The target is a PIN domain-containing protein from Sulfolobaceae.

Target sequence: MKYYIDTSLAIALVNEKDPNHEVALKTYPNDGKKVISKIVLAEMYSVYSRKLNLTDEELEAIVNYTLSKCGCEIEEVDLGKVIDLAIKISSKVKLKTLDLLHLSASIILDSEILSLDNEILEAKNKIRK

Starting minibinder sequence: QNPYSVDDIFASPNRAALARRYVRVMDGIANKLEREASPKLAPDIARLKSLIDQAKKVDPSGQEMKDLLHQIRKLGGKILLNDVSELE

A model of the two together, with the target as the first chain:
């Protein structure tokens, strides 16, 4: 089973002080391949860069640590196809832009999206109909 | 191949340079945390800086460095993720 991990779940999983840490642990499957797209990667860089004035090397280190701790791999995806799918399903799922892109990427990657956001989980069910 | 994996660093023929780079990166992070992180983390940050200072003084290609990098990675990663993720 392949799982697509969104940014908030990955961060909640690796940070024991995150208010959603316990839910993240219960949500995260023990088995299966865990993947992210470069969209998630870009979000991680954005989150960490806003918190501390880190150099590029320092940002790379914390992002790498996050991926290692959550056991995620970056899987390449055609971002043009992700955007095209996001546009196609937008009126049906009515997600914010990044959530819409994550759902679309998970579909293109033939993976099950995991998220702490109920709106994404509910949107997933609308597409699987 | 992963310059932030201790095992990968020490599998490399260039392990001394990679270990030095890792120590330098973690030292920069530790100094920024000392200035900007929650006062609650100060004891852990002091412990991290002590480990980094020790790593600067040992053979960068030896077993003592490898053991220190494991400790630095574990403690530094924990501190950094906790502080950065506090979006209060």
């Amino acid at each position: 089973m392949k799982y697509y991990i969104d940014t908030s779940l990955a961060i909640a999983l690796v940070n024991e002080k995150d208010p959603n840490h316990e839910v993240a642990l219960k949500t995260y499957p023990n088995d299966g391949k865990k993947v992210i797209s470069k969209i998630v990667l870009a979000e991680m860089y954005s989150v960490y860069s806003r918190k501390l004035n880190l150099t590029d090397e320092e940002l790379e280190a914390i992002v790498n640590y996050t991926l290692s701790k959550c056991g995620c791999e970056i899987e390449e995806v055609d971002l043009g196809k992700v955007i095209d799918l996001a546009i196609k399903i937008s009126s049906k799922v009515k997600l914010k832009t990044l959530d819409l892109l994550h759902l679309s990427a998970s579909i293109i990657l033939d993976s099950e999206i995991l998220s702490l956001d109920n709106e994404i989980l509910e949107a997933k069910n609308k597409i699987r109909k | 191949q992963n310059p932030y994996s201790v095992d990968d660093i020490f599998a490399s023929p260039n392990r001394a340079a990679l270990a030095r780079r890792y120590v330098r990166v973690m030292d920069g992070i530790a100094n920024k945390l000392e200035r900007e992180a929650s006062p609650k983390l100060a004891p852990d940050i002091a412990r991290l800086k002590s480990l980094i200072d020790q790593a600067k003084k040992v053979d960068p290609s030896g077993q003592e460095m490898k053991d220190l990098l494991h400790q630095i990675r574990k403690l530094g990663g924990k501190i950094l993720l906790n502080d950065v993720s506090e979006l209060e």

Every structure here is predicted and every outcome rests on a computed score for the interface, so neither is a measurement.

## Variant 1: position 25

The starting binder cannot be placed reliably on the target, so its V25 has no known partners. What does V to L at position 25 do?

The mutation is predicted to be harmful and is dropped. Placement remains uncertain, so contacts cannot explain the result.

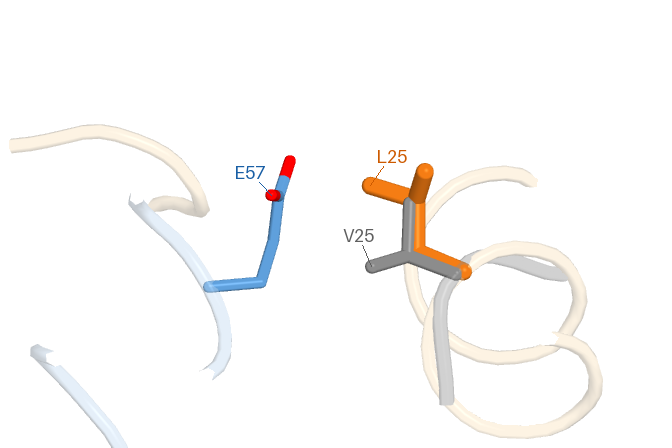
V to L at position 25 near target E57, with the old binder laid onto the new pose, the old side chain gray, the new one orange and the target blue. Each close-up shows one of several predicted models, with close polar atoms joined by dashes; the text goes by what most predictions agree on, which may be fewer bonds.

## Variant 2: position 4

Binder Y4 likewise has no dependable contacts. How does Y to H at position 4 fare?

It is inferior by the score, and the starting design stays. This variant also lacks a trustworthy pose from which to infer a reason.

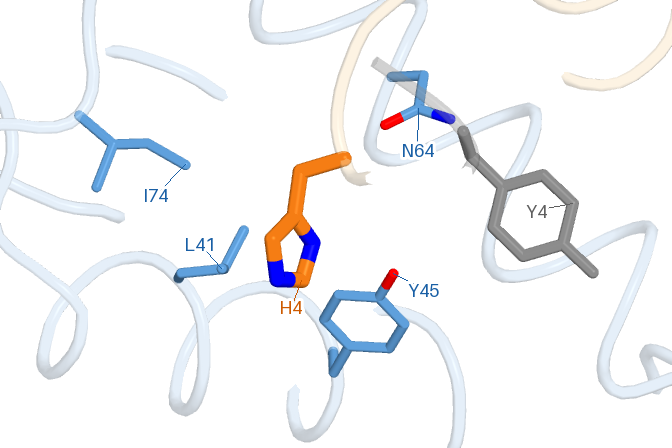
Y to H at position 4, with the old binder laid onto the new pose beside target L41, Y45, N64 and I74.

## Variant 3: position 84

V84 lies in the binder's helix 4, with no partners that can be assigned. What follows from V to M at position 84?

Predicted affinity is higher, and this becomes the best design so far. The binder now takes a defined position, with M84 against target Y48 and K51. Methionine's longer side chain probably reaches the tyrosine ring and the lysine's carbon chain more easily than valine can.

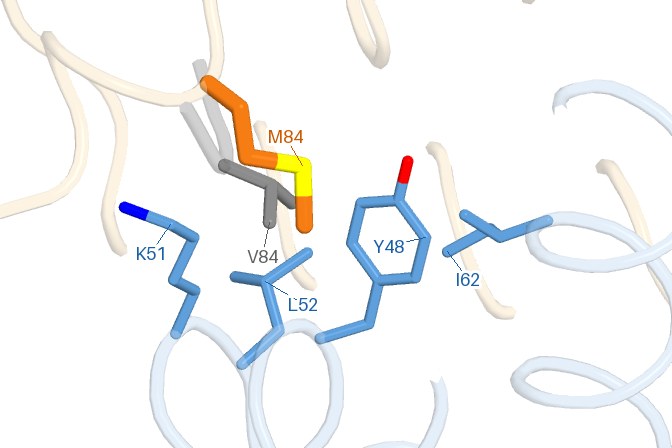
V to M at position 84, among target Y48, K51, L52 and I62.

## Variant 4: position 32

In helix 2, binder K32 lies against target N53 and E58, with a hydrogen bond to the backbone of N53 and a salt bridge to E58. What is the effect of K to L at position 32?

The calculation strongly disfavors it, and K32 stays. The binder no longer has a reliable pose. Leucine's side chain can make neither polar interaction, which suggests that the lysine helps hold the binder in place.

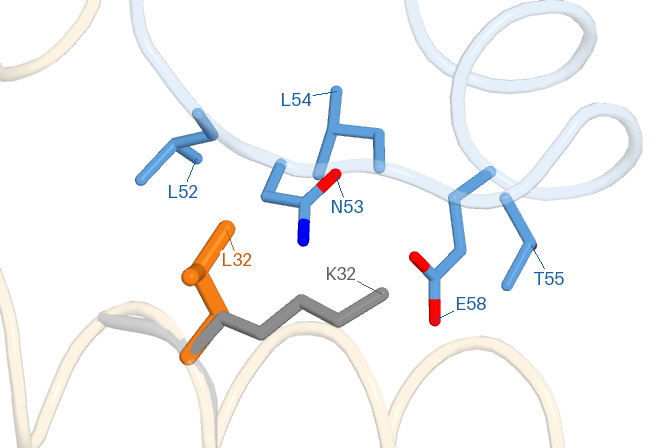
K to L at position 32, with the variant laid onto the earlier pose near target L52, N53, L54, T55 and E58.

## Variant 5: position 25

With M84 present, V25 in the binder's helix 2 rests against target E57 and E58. How does V to L at position 25 do in this setting?

Predicted affinity is lower, so valine is retained. The pose becomes uncertain. Leucine has now lost in two backgrounds, perhaps because there is little room for its extra bulk.

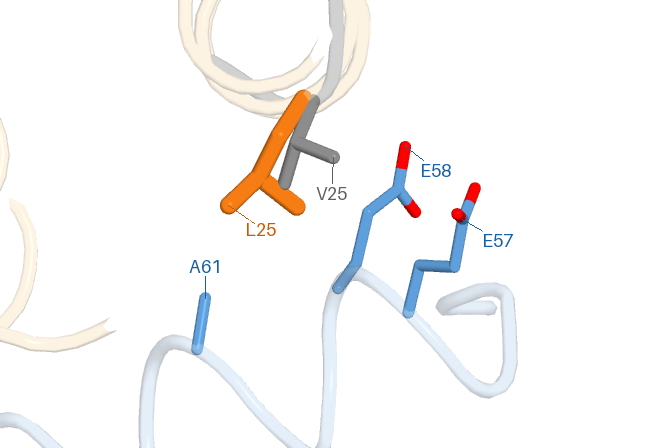
V to L at position 25, with the variant laid onto the earlier pose near target E57, E58 and A61.

## Variant 6: position 88

E88, in the loop that ends the binder, only grazes target K51. Does E to Q at position 88 matter?

It is predicted to be helpful, and Q88 is carried forward. Glutamine makes the same faint contact with K51. The mutation removes a negative charge, but the contacts do not show why that helps.

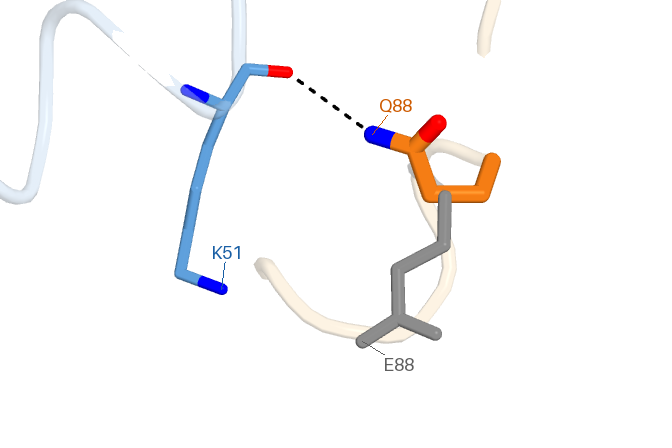
E to Q at position 88 beside target K51, with the old binder laid onto the new pose.

## Variant 7: position 80

Binder L80, in helix 4, sits against target I62. What happens with L to M at position 80?

The mutation is predicted to be harmless but offers no advantage, so L80 remains. Methionine also meets I62, and either hydrophobic side chain seems able to cover it.

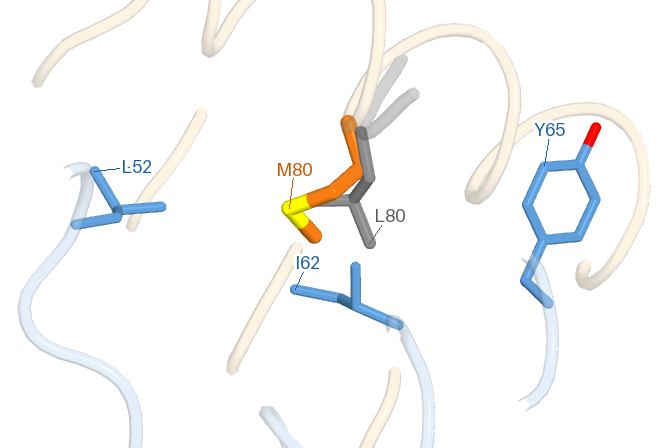
L to M at position 80, with target L52, I62 and Y65.

## Variant 8: position 77

G77, in the binder's helix 4, has only marginal contact with target Y65. How does G to F at position 77 compare?

It is far superior by the score and becomes the best design so far. F77 lies against target A61, I62 and Y65, probably filling a hydrophobic space that glycine leaves empty. Replacing glycine may also steady the helix.

Elsewhere, binder L81 gains contact with target N15 and I62, while binder R21 loses its salt bridge to target E60. Binder K32 now touches target L54 but gives up its hydrogen bond to N53 and its packing against E58.

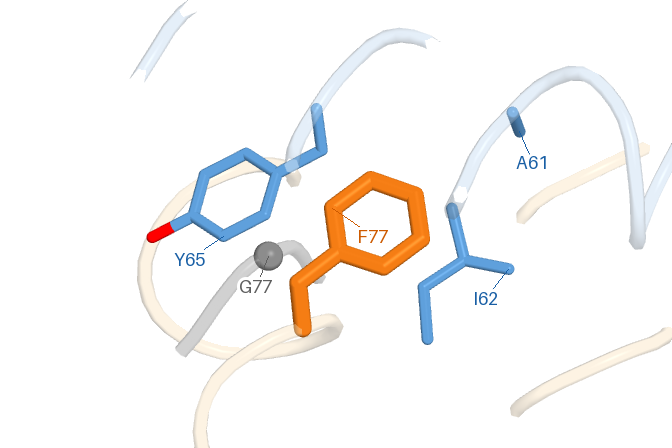
G to F at position 77, facing target A61, I62 and Y65.

## Variant 9: position 82

Binder N82, in helix 4, touches target K17. What comes of N to A at position 82?

The calculation favors it, and A82 is kept. Alanine still touches K17, so the contacts offer no explanation. One possibility is that alanine suits a helix better than asparagine does.

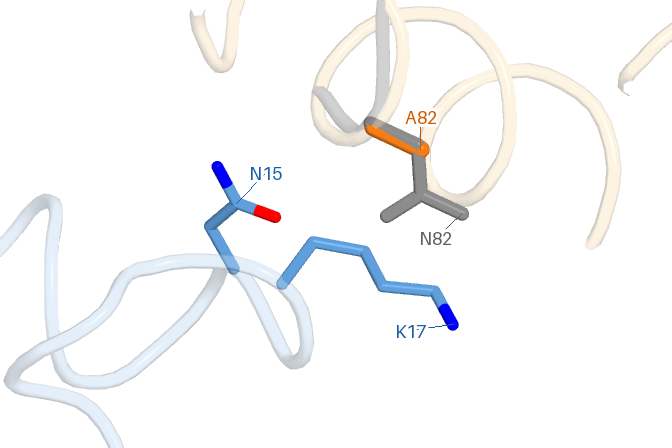
N to A at position 82, near target N15 and K17.

## Variant 10: position 81

From helix 4, binder L81 contacts target V14, N15, Y48, I62 and Y65, and its backbone forms a hydrogen bond with N15. What does L to F at position 81 do?

This mutation is predicted to be harmful, and leucine stays. Phenylalanine meets the same residues but loses the hydrogen bond, and contacts shift at binder K32, E36 and R73. The larger, rigid ring may nudge the helix out of its preferred position.

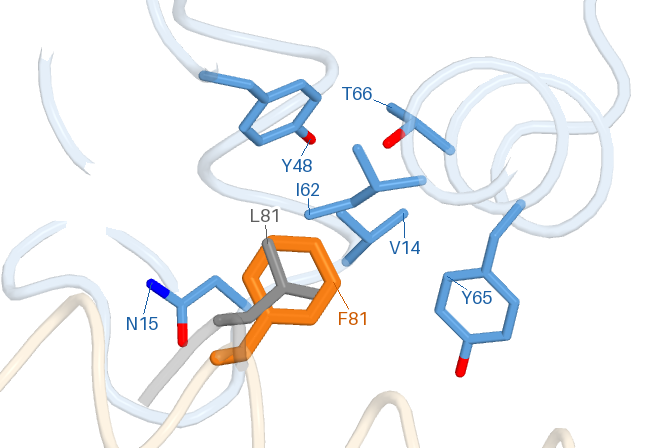
L to F at position 81, among target V14, N15, Y48, I62, Y65 and T66.

## Variant 11: position 83

Binder D83, in helix 4, just brushes target L52. What is the result of D to H at position 83?

Predicted affinity is higher, and H83 joins the best design so far. Histidine itself hardly reaches L52, but binder L80 and M84 now both press against it. Other contacts are lost, including binder E36 with target L52 and binder L81 with target Y65. Removing a negative charge may let the helix settle closer to the nonpolar L52.

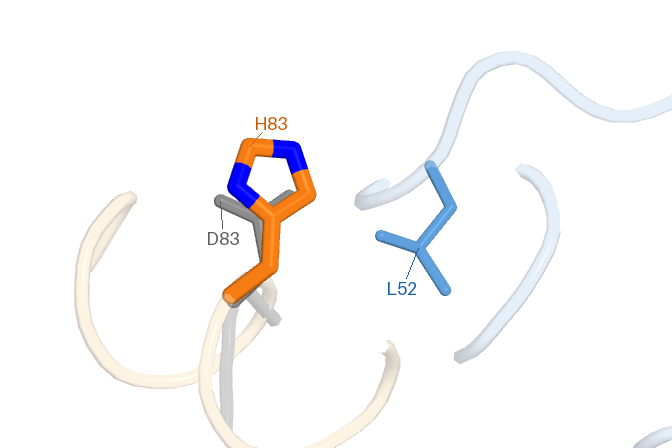
D to H at position 83, beside target L52.

## Variant 12: position 77

Binder F77 spans target A61, I62 and Y65. How does the design respond to F to D at position 77?

Predicted affinity is much lower, so F77 is retained. Aspartate touches only Y65, and binder L80 loses target L52, although the salt bridge from binder R21 to target E60 returns. With glycine and aspartate both well behind phenylalanine, this site appears to need hydrophobic bulk.

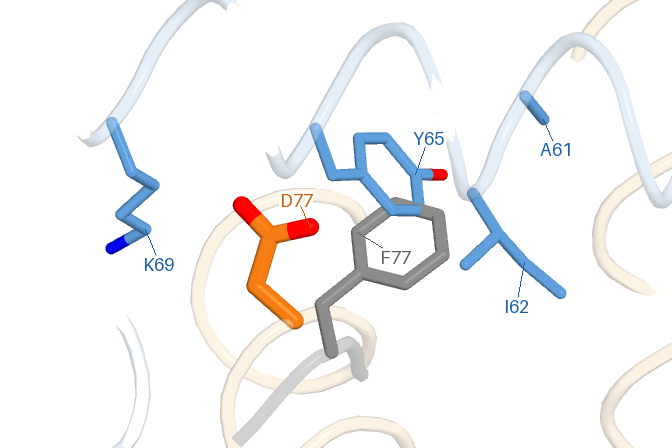
F to D at position 77, with target A61, I62, Y65 and K69.

## Variant 13: position 73

R73, in the binder's helix 4, leans on target Y65. Does R to K at position 73 make a difference?

The two designs are about level by the score, and R73 stays. Lysine keeps the Y65 contact, probably because it too is long, flexible and positively charged.

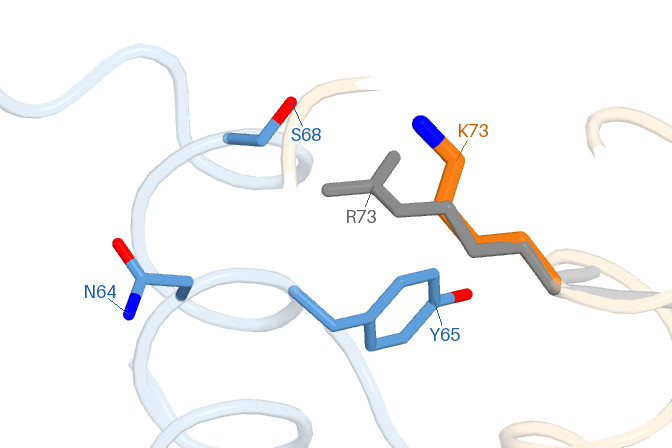
R to K at position 73, near target N64, Y65 and S68.

## Variant 14: position 78

Binder K78, in helix 4, makes glancing contact with target E16. What does reversing its charge, K to E at position 78, do?

It is predicted to be harmless, though without benefit, and is not adopted. E78 puts a negative charge near the acidic E16, while binder L81 regains target Y65. Water may screen the repulsion, or the regained contact may offset it.

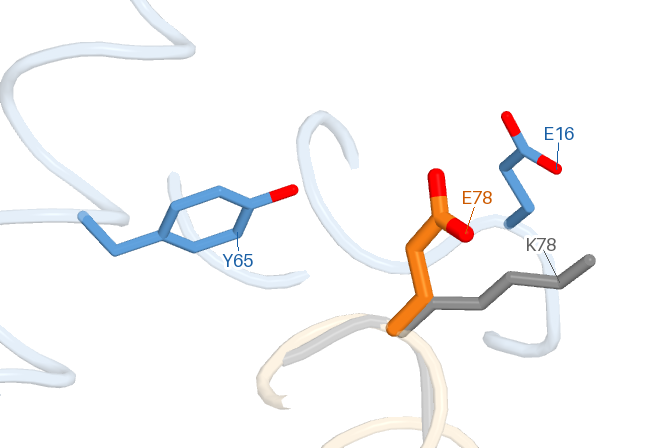
K to E at position 78, with target E16 and Y65.

## Variant 15: position 81

In the best design so far, binder L81 nestles among target V14, N15, Y48 and I62, with its backbone hydrogen-bonded to N15. How does L to R at position 81 fare?

It is far inferior by the score and is discarded. Arginine still touches V14 and N15, and forms a salt bridge with target E16 and hydrogen bonds with Y65 and the V14 backbone. However, it loses Y48 and I62, and binder L80 and M84 lose target L52. The new polar bonds apparently cannot replace this hydrophobic packing.

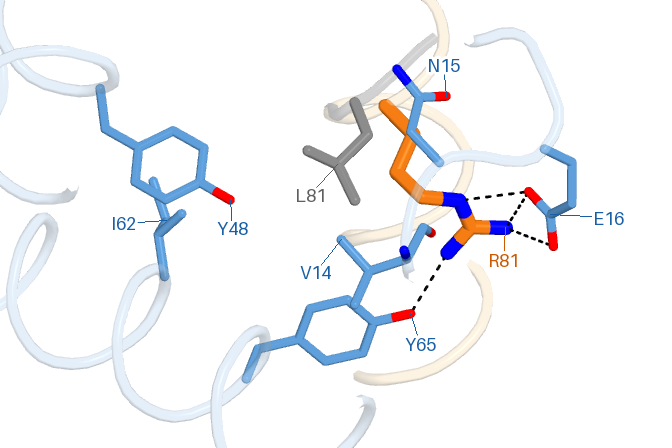
L to R at position 81, among target V14, N15, E16, Y48, I62 and Y65.

## Variant 16: position 4

From a loop, binder Y4 now lies against target E60, A61 and N64 and forms a hydrogen bond with E60. What follows from Y to K at position 4?

Predicted affinity is about the same, and Y4 remains. Lysine only skims target N64 and S68, and binder N2 loses its hydrogen bond to N64. These loop contacts may contribute little, or a positive charge near an acidic surface may make up for them.

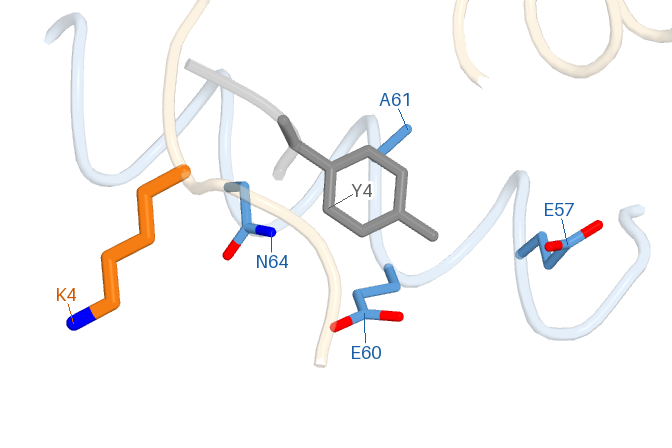
Y to K at position 4, near target E57, E60, A61 and N64.

## Variant 17: position 73

Binder R73 still rests on target Y65. What happens with R to F at position 73?

The variant is disfavored by the calculation, and arginine stays. Phenylalanine scarcely meets Y65. Among other shifts, binder Y4 loses target A61 and binder S85 no longer lies against target K17. Arginine and lysine can probably bend along Y65 in a way that a rigid ring cannot.

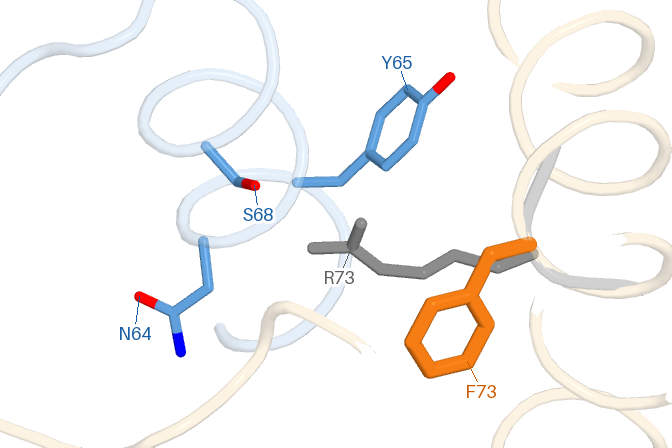
R to F at position 73, with target N64, Y65 and S68.

## What the predictions favor

The best design overall is variant 11, which is far superior to the start by the score and has a confidently predicted interface. It carries G to F at position 77, N to A at position 82, D to H at position 83, V to M at position 84 and E to Q at position 88.

Final sequence: QNPYSVDDIFASPNRAALARRYVRVMDGIANKLEREASPKLAPDIARLKSLIDQAKKVDPSGQEMKDLLHQIRKLGFKILLAHMSELQ

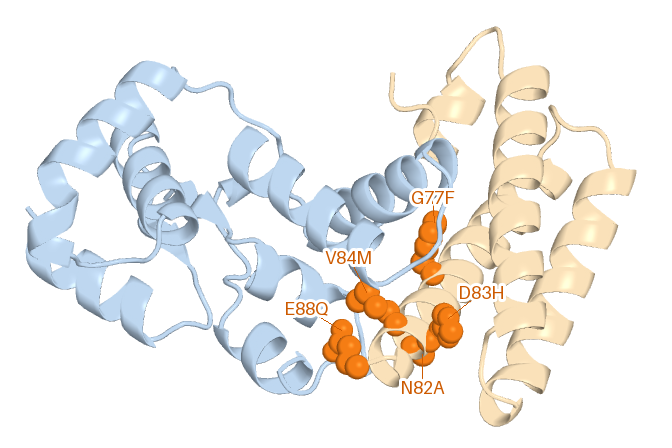
The whole final complex, with the target pale blue, the binder pale orange and the side chains that differ from the start as orange spheres.

The predictions favor a hydrophobic face on the binder's helix 4, set against target V14, Y48, L52, A61, I62 and Y65. That means phenylalanine at position 77, leucine or methionine at 80, leucine at 81 and methionine at 84. Around this face they favor a flexible, positive side chain at 73, along with A82, H83 and Q88, whose benefits may be indirect.

Helix 2 meets an acidic patch, where the calculation prefers a compact valine at position 25 and a lysine at 32 that pairs with target E58. Binder R21 and R24 form salt bridges with target E57, though no variant tests them.

The changes to avoid are glycine or aspartate at 77, arginine at 81 and leucine at 32, which carry the largest predicted costs. Phenylalanine at 73 or 81 and leucine at 25 are also disfavored, so added hydrophobic bulk appears to help only where its shape suits the target.